# A minibinder for a peroxiredoxin's aromatic ridge

Start with a phenylalanine. It sits on a strand of our target, a thioredoxin-dependent peroxiredoxin from Candidatus Woesearchaeota, where it forms a greasy ridge with a methionine and a second phenylalanine. Nearby lie prolines, lysines and arginines.

Here is the target: MTKLKFASTAPEFILPNQESKNINLNQFRGRWVVLYFYPKDNTPGCTQEAQEFSQRKKEFEKLNATILAVSKDDPETHCLFIKNKQLDITLLSDADHKVMDKYGVWGAKKFMGREFLGIHRTTFLIDQNGLIAHIWENVKVNGHVEDVLLRLKELSKEK

And here is the starting binder, 66 residues in three helices: SQRAIFRELQRLRREVIAAFKAGDLARFKAVLDERQETQTRYEAKSEESQEILDFIEIAQLWLDAQ

Predicted structure:
């Protein structure tokens, strides 16, 4: 479970995207950032999540929001995932899970009674000043992208 | 049909469980890979569908941690 909360400064990072180009979170000051962490490229839930964000990308852009997605997969794997599923999204590689640690989303999980370390599916909404505005923990993919869009609409009206 | 695809996903979940209990990681991975293709054709709109998605996700993460 993350220890970040509303109004926390979003931890800074520089991570390579699917083209092996470094993306710095601070590039997006002045814009909303939807930052989501997901387990693995090409798994069914992760594919649905990425597809739904891709399909709604224009709606997020109209609200001055950028979507960034983070997993442990390397840039080449991200590039193939984008090509094979026809995605329109920025995928970032955190191969050593250091950024996941900063965001508190790397931790203990269980499968059939066996404990292991892995990522908890989590979405952060980061405002135009780089502060956490909302957190979705232990995300269930069905309905999630719509929830994020609706929350962003609400918060954009308050500003 | 969507009903047939859903029944195939349920069968594949049972096979993942059986491979896990047998300690057969190669079979476990093969079934997960097969399930990815089948699930792409299924339109998940229910709690049961979400449960299957969650199962596939956690099974894959566990496999990756081995």
């Amino acid at each position: 479970m993350t220890k970040l909360k509303f109004a926390s400064t979003a931890p800074e990072f520089i991570l390579p995207n699917q083209e092996s180009k470094n993306i710095n979170l601070n590039q997006f000051r002045g814009r909303w950032v939807v930052l989501y962490f997901y387990p693995k490229d090409n798994t069914p839930g992760c594919t649905q999540e990425a597809q739904e964000f891709s399909q709604r990308k224009k709606e997020f852009e109209k609200l001055n929001a950028t979507i960034l997605a983070v997993s442990k997969d390397d840039p080449e794997t991200h590039c193939l995932f984008i090509k094979n599923k026809q995605l329109d999204i920025t995928l970032l590689s955190d191969a050593d899970h250091k950024v996941m640690d900063k965001y508190g989303v790397w931790g203990a999980k269980k499968f059939m009674g066996r404990e292991f370390l892995g990522i908890h599916r989590t979405t952060f909404l980061i405002d135009q000043n780089g502060l956490i505005a909302h957190i979705w923990e232990n995300v269930k993919v069905n309905g999630h992208v719509e929830d994020v869009l609706l929350r962003l609409k609400e918060l954009s009206k308050e500003k | 049909s969507q009903r047939a695809i859903f029944r195939e996903l349920q069968r594949l979940r049972r096979e993942v469980i059986a491979a896990f209990k047998a300690g057969d990681l190669a079979r476990f991975k093969a079934v997960l890979d097969e399930r990815q293709e089948t699930q792409t054709r299924y339109e998940a709109k229910s709690e049961e569908s979400q449960e299957i998605l969650d199962f596939i996700e956690i099974a894959q993460l566990w496999l990756d941690a081995q």

Every structure and outcome we discuss is a computer's prediction of the interface, with nothing measured at the bench.

That phenylalanine is target F111, and its neighbors are M112 and F116. All three binder helices reach this ridge, and helix 3 continues past target P39, P44 and R121. Swaps are always in the binder, and we compare each variant with the parent sequence, meaning the best design so far.

## Helix 3 and its neighbors

We begin with Q36H+L53Q+I58F. Binder Q36 hydrogen-bonds to the backbone of target N42, L53 rests on target P44, and I58 nestles among target K109, K110, F111 and F116. Predicted affinity decreases sharply, and the model cannot place the binder reliably. Crowding by the new ring or loss of nonpolar cover on P44 could be responsible.

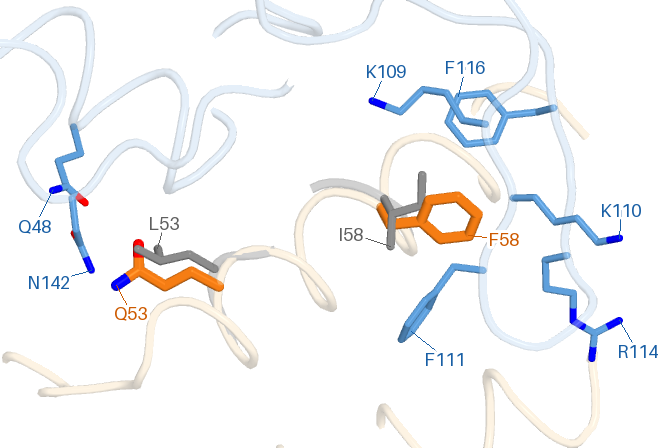
I58F and L53Q near target K109, F111, F116 and Q48, with old side chains gray, new ones orange and target residues blue. Here and below, any dashes link polar atoms that lie close in one sampled model; the text counts only contacts that most of the models share.

Now take F20I+D64E. Binder F20 lies against target F111, M112 and R114, while D64 forms a salt bridge with target K40. Here predicted affinity decreases. The isoleucine falls short of R114. The glutamate keeps the bridge but comes close to target D73, so both lost reach and charge repulsion are plausible costs.

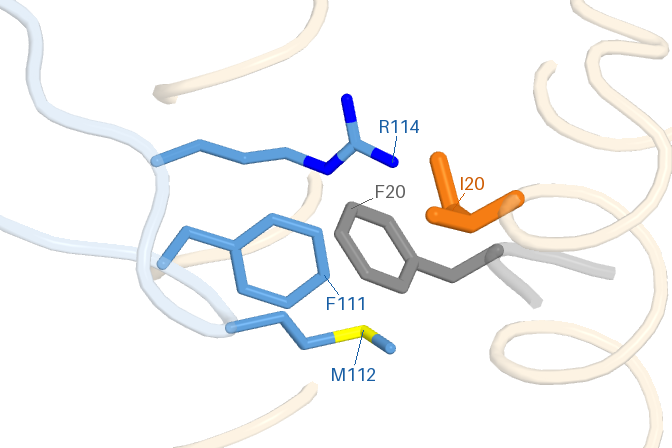
F20I beside target F111, M112 and R114.

In L53M+E57K+Q60R, the outgoing L53 and Q60 touch target P44 and K40. Binder E57 touches target P39, hydrogen-bonds to T43 and pairs with R121. The decrease in predicted affinity is large, and no dependable complex emerges. Charge is the likely problem, since the swaps put positive side chains where target R121 and K40 await.

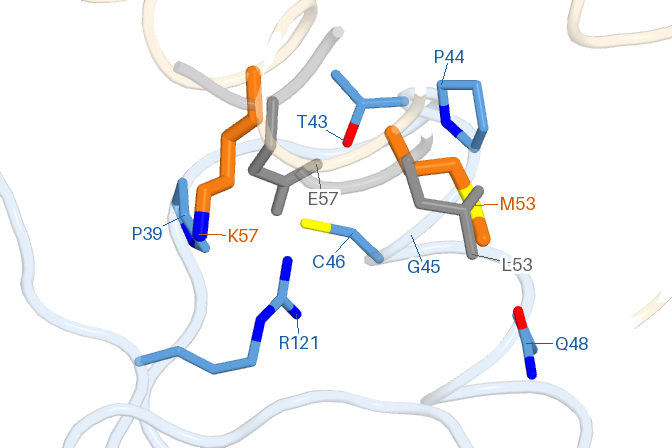
E57K and L53M near target T43, P44 and R121.

## The ridge and the arginine beside it

I58E+A59N changes neighboring residues that both touch target F111, with I58 also reaching F116 and the adjacent lysines. Predicted affinity decreases steeply. The glutamate only grazes the aromatic rings, while the asparagine stays against F111. Putting polar groups side by side on this greasy surface may be costly, though we cannot separate their effects.

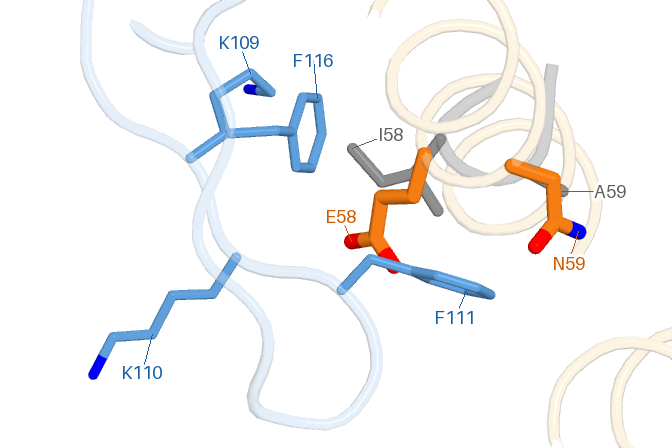
I58E and A59N beside target K109, F111 and F116.

Next comes F20L+Q39L+E57W. Binder F20 covers the ridge, Q39 leans on target P44, and E57 pairs with target R121. We see a large decrease in predicted affinity. The leucine at 20 keeps the same partners, but the one at 39 hardly reaches P44. The tryptophan lies against target P39, T43, C46 and R121, yet that contact probably cannot replace a salt bridge.

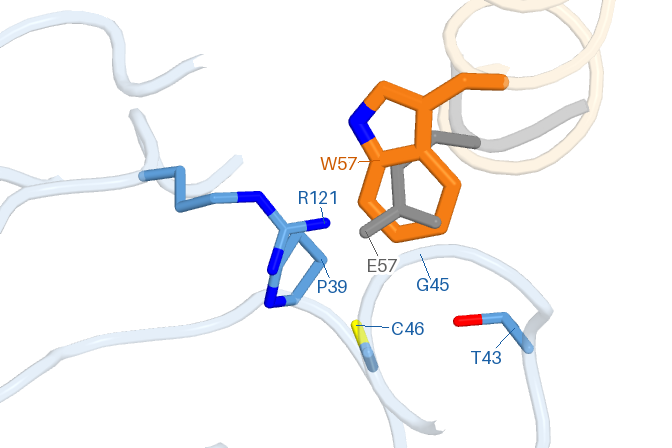
E57W among target P39, T43, C46 and R121.

Q36I+I58Q replaces the glutamine bonded to target N42 and the isoleucine seated by target F111 and F116. Predicted affinity decreases by a wide margin. Binder I36 finds target P44 but cannot make the hydrogen bond, and Q58 only skims its surroundings. Each swap gives up an interaction, and either loss could matter.

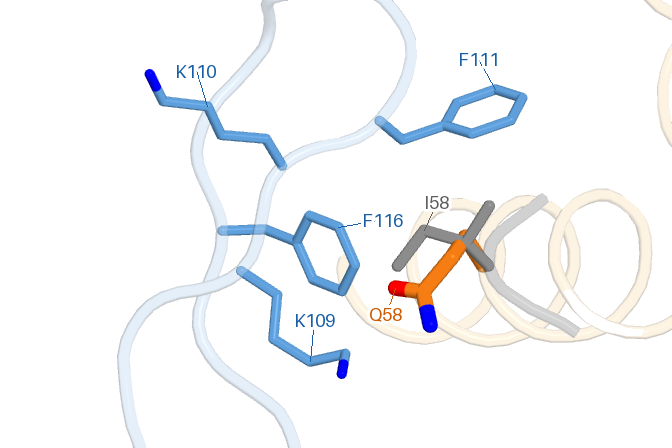
I58Q beside target K109, K110, F111 and F116.

## Between the target's loop and strands

Consider T40V+L61Q. Binder T40 just brushes target K85, and L61 sits among target P39, K109 and F116. Predicted affinity increases, and this becomes the parent sequence. The valine remains peripheral. The glutamine keeps the leucine's partners and adds a hydrogen bond to the backbone of target I119. Satisfying a backbone group in an otherwise greasy spot is the likelier explanation, although the swaps arrive together.

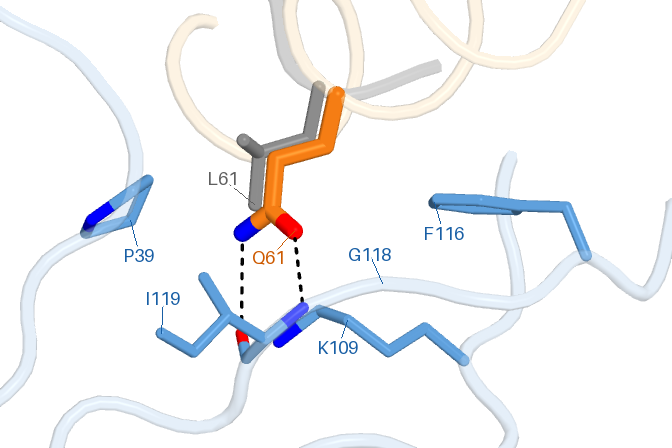
L61Q among target P39, K109, F116 and I119.

From this parent we try E57D+I58D. Binder E57 pairs with target R121, and I58 now contacts only target F111 and F116. Predicted affinity is essentially unchanged, so the parent stays. The shorter acid at 57 keeps its bridge and bonds to target T43. Binder D58 leaves the rings for a salt bridge with target K109, which may repay the lost packing.

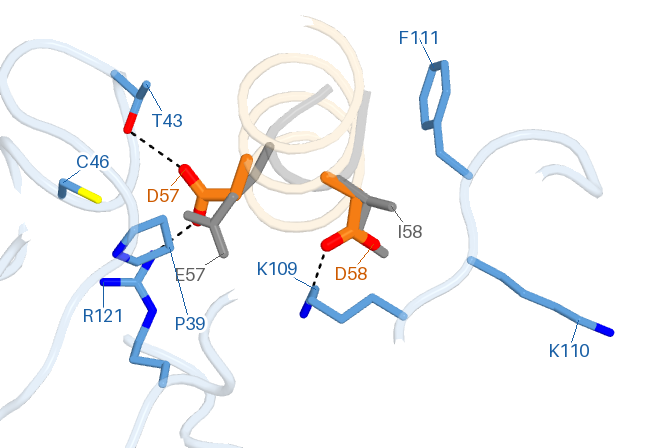
E57D and I58D near target T43, K109, F111 and R121.

Q36Y+E57D+Q61H alters a glutamine that grazes target N42 and T43, the acid facing R121, and the glutamine bonded to I119. This time predicted affinity decreases. The binder shifts, and all three new side chains engage target T43. The I119 bond disappears, as does the bridge from binder D54 to target K140, and the new contacts apparently do not compensate.

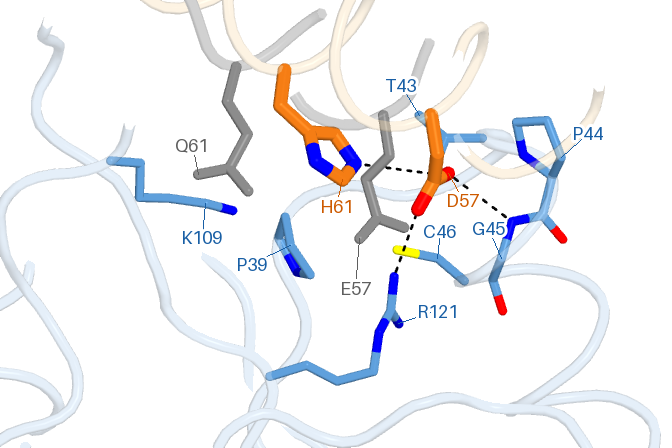
Q61H and E57D near target P39, T43, G45 and R121.

In K29R+I58D, binder K29 has no lasting contact with the target, while I58 rests on target F111 and F116. Predicted affinity holds steady. The arginine also stays clear of the interface, and D58 again pairs with target K109, consistent with an even trade of packing for charge.

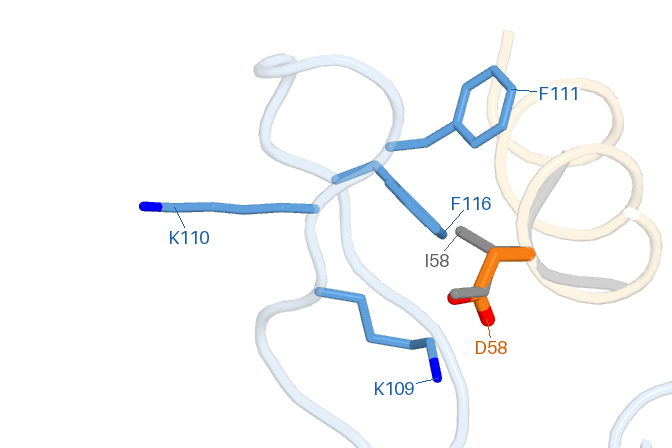
I58D beside target K109, F111 and F116.

E47P+I58D combines the same swap on the ridge with one at binder E47, which lies off the interface. Again predicted affinity stays level, and we keep the parent. The proline finds no partner, and D58 bridges to target K109. So position 58 need not be hydrophobic in this parent. The earlier polar swaps there had different companions and made no such bridge.

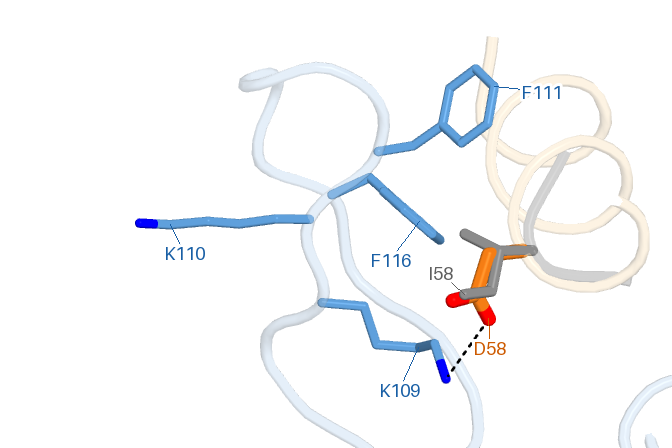
I58D near target K109, K110 and F111.

Q50T+E57W+A65F spans helix 3, where Q50 touches target N142, E57 pairs with R121, and A65 meets F116. Predicted affinity decreases heavily, leaving no trustworthy arrangement to inspect. Every variant that removes the acid at 57 has fared this way, which suggests that the charge matters, though other swaps always accompany its loss.

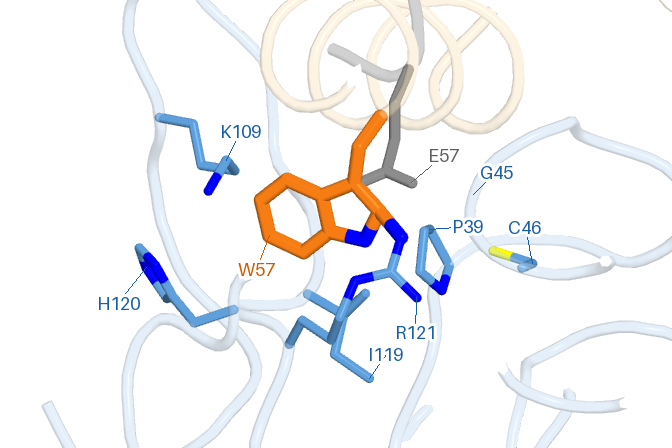
E57W near target P39, C46 and R121.

## Around the prolines and along helix 3

Turn to R35M+A44E+E57D. Binder R35 leans on target P44, binder A44 sits in a loop without a partner, and E57 contacts target P39 and R121. Predicted affinity increases, giving us a new parent sequence. Neither M35 nor E44 holds on to the target, and D57 keeps only the R121 bridge. Elsewhere, binder Q36 settles on target P44, and Q50 gains contact with K140 and a bond to the V141 backbone. The benefit may therefore come indirectly, through a better seating of the helices.

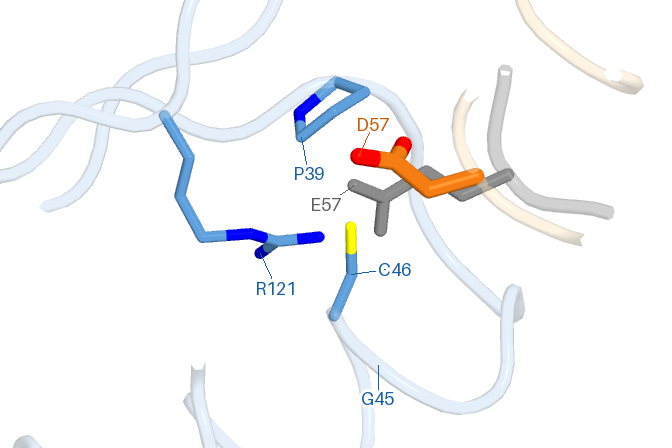
E57D near target P39 and R121.

D57E+W62F lengthens the acid facing target R121 and shrinks the ring lying on target F111 and F116. There is no appreciable change in predicted affinity, and the parent stands. The glutamate keeps the bridge and regains P39, while the phenylalanine covers both rings and reaches target R114. Either acid and either aromatic seem to serve.

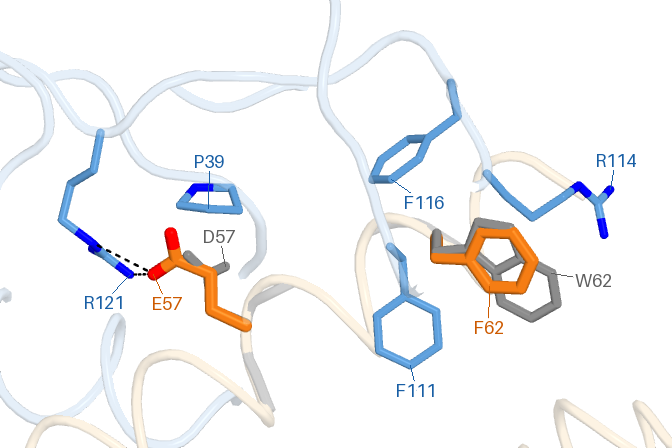
W62F and D57E near target F111, R114, F116 and R121.

With I17V+Q50P+A59L, we change residues touching target M112 and F111, along with Q50, which hydrogen-bonds to target V141 and N142. Predicted affinity decreases. The proline still touches N142 but cannot donate those bonds. Binder V17 and L59 keep their partners, yet F28 and W62 lose target F111, perhaps because the larger leucine crowds them away.

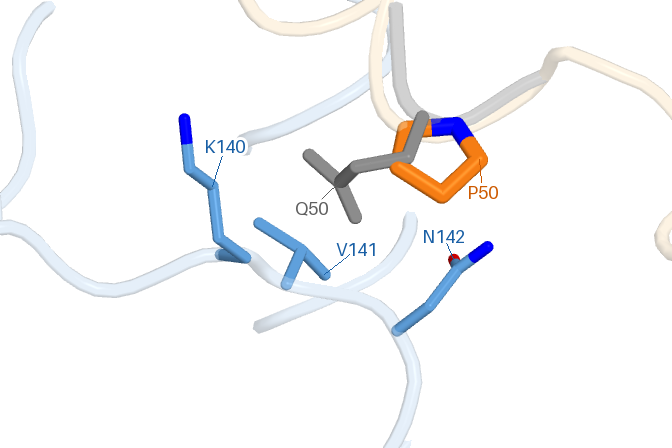
Q50P beside target K140, V141 and N142.

M35R+V40T+Q61L restores three starting residues. Binder M35 and V40 have no stable target partners, whereas Q61 bonds to the backbone of target I119. The result is a large decrease in predicted affinity. The arginine and threonine make only glancing contacts, and the leucine fills the old spot without the hydrogen bond. That supports a role for Q61, though it still does not isolate it.

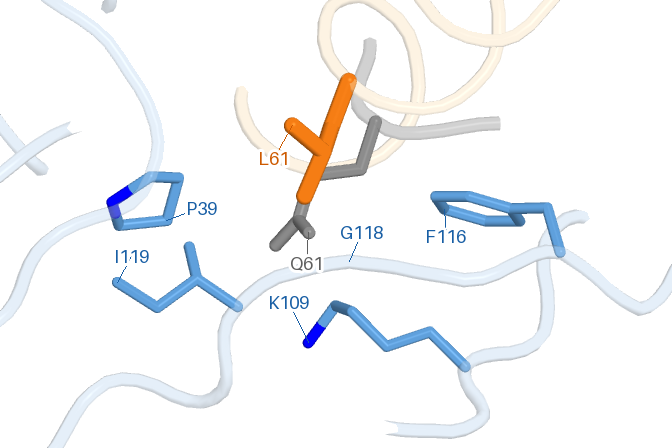
Q61L among target P39, K109, F116 and I119.

## The ridge and the rim

In I17L+K45I, binder I17 touches target M112, and binder K45 hovers near target Q48, E52 and N142. Predicted affinity stays about the same, so neither swap is kept. The leucine maintains contact with M112, and the new isoleucine rests against N142. These edge positions appear to have some latitude.

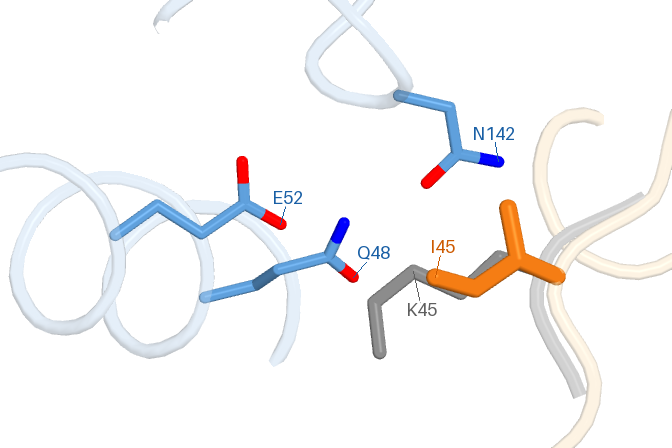
K45I near target Q48, E52 and N142.

F20M+Q61E replaces the ring against target F111, M112 and R114 and the amide bonded to target I119. Predicted affinity decreases. The methionine stays on F111 and M112, and meets R114 through a backbone hydrogen bond. The glutamate pairs with target K109 but loses I119. A charged carboxylate cannot donate a hydrogen bond as an amide can, which may explain part of the decline.

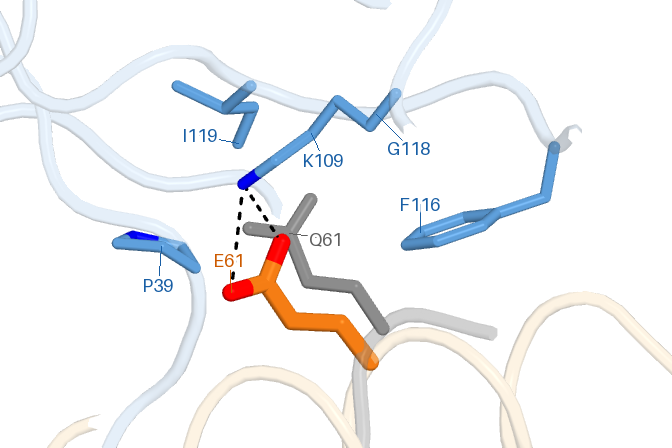
Q61E among target P39, K109, F116 and I119.

F28W+A65S enlarges the binder's ring on target F111 and adds a hydroxyl to the alanine against target F116. For this variant, predicted affinity decreases. Both new residues keep the old partners, so the contacts offer no clear explanation.

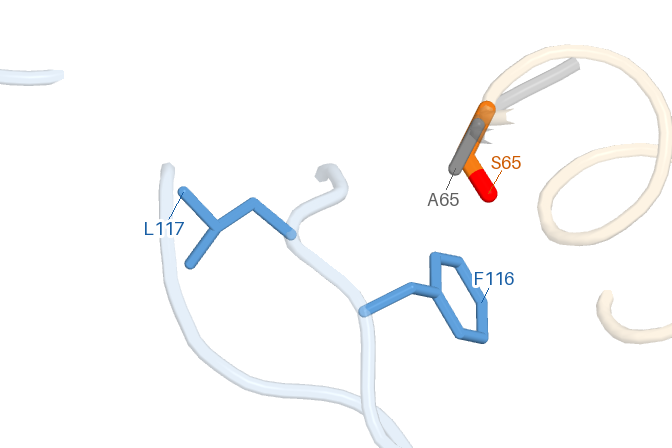
A65S beside target F116 and L117.

## What this target wants

The best design overall carries R35M+T40V+A44E+E57D+L61Q. Its predicted affinity is higher than at the start, and its interface is modelled with confidence.

Its sequence is: SQRAIFRELQRLRREVIAAFKAGDLARFKAVLDEMQETQVRYEEKSEESQEILDFIDIAQQWLDAQ

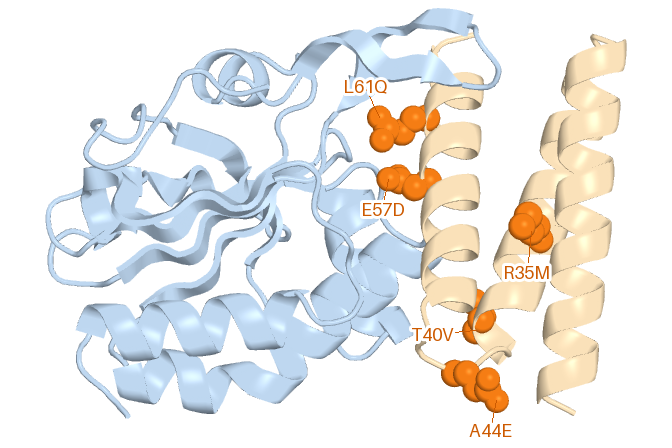
The whole final complex, with the target pale blue, the binder pale orange and side chains that differ from the start as orange spheres.

The predictions favor nonpolar cover for target F111, M112 and F116: phenylalanines at binder positions 20 and 28, an aromatic at 62, isoleucine or leucine at 17, and alanines at 59 and 65. Position 58 accepts isoleucine, or an aspartate that reaches target K109. Binder L53 and I56 cover target P44.

Around that cover, they favor well-matched polar groups. Position 57 takes either acid to meet target R121, while binder D54 and D64 pair with target K140 and K40. Glutamines at 50 and 61 supply hydrogen bonds to the target's backbone, at V141 and N142 for the first and I119 for the second.

The predictions disfavor variants with lysine or tryptophan at 57, proline at 50, extra bulk at 28 or 59, or a residue at 61 that gives up the I119 bond. Because every swap comes with companions, these are patterns across variants, and no single residue's contribution is settled.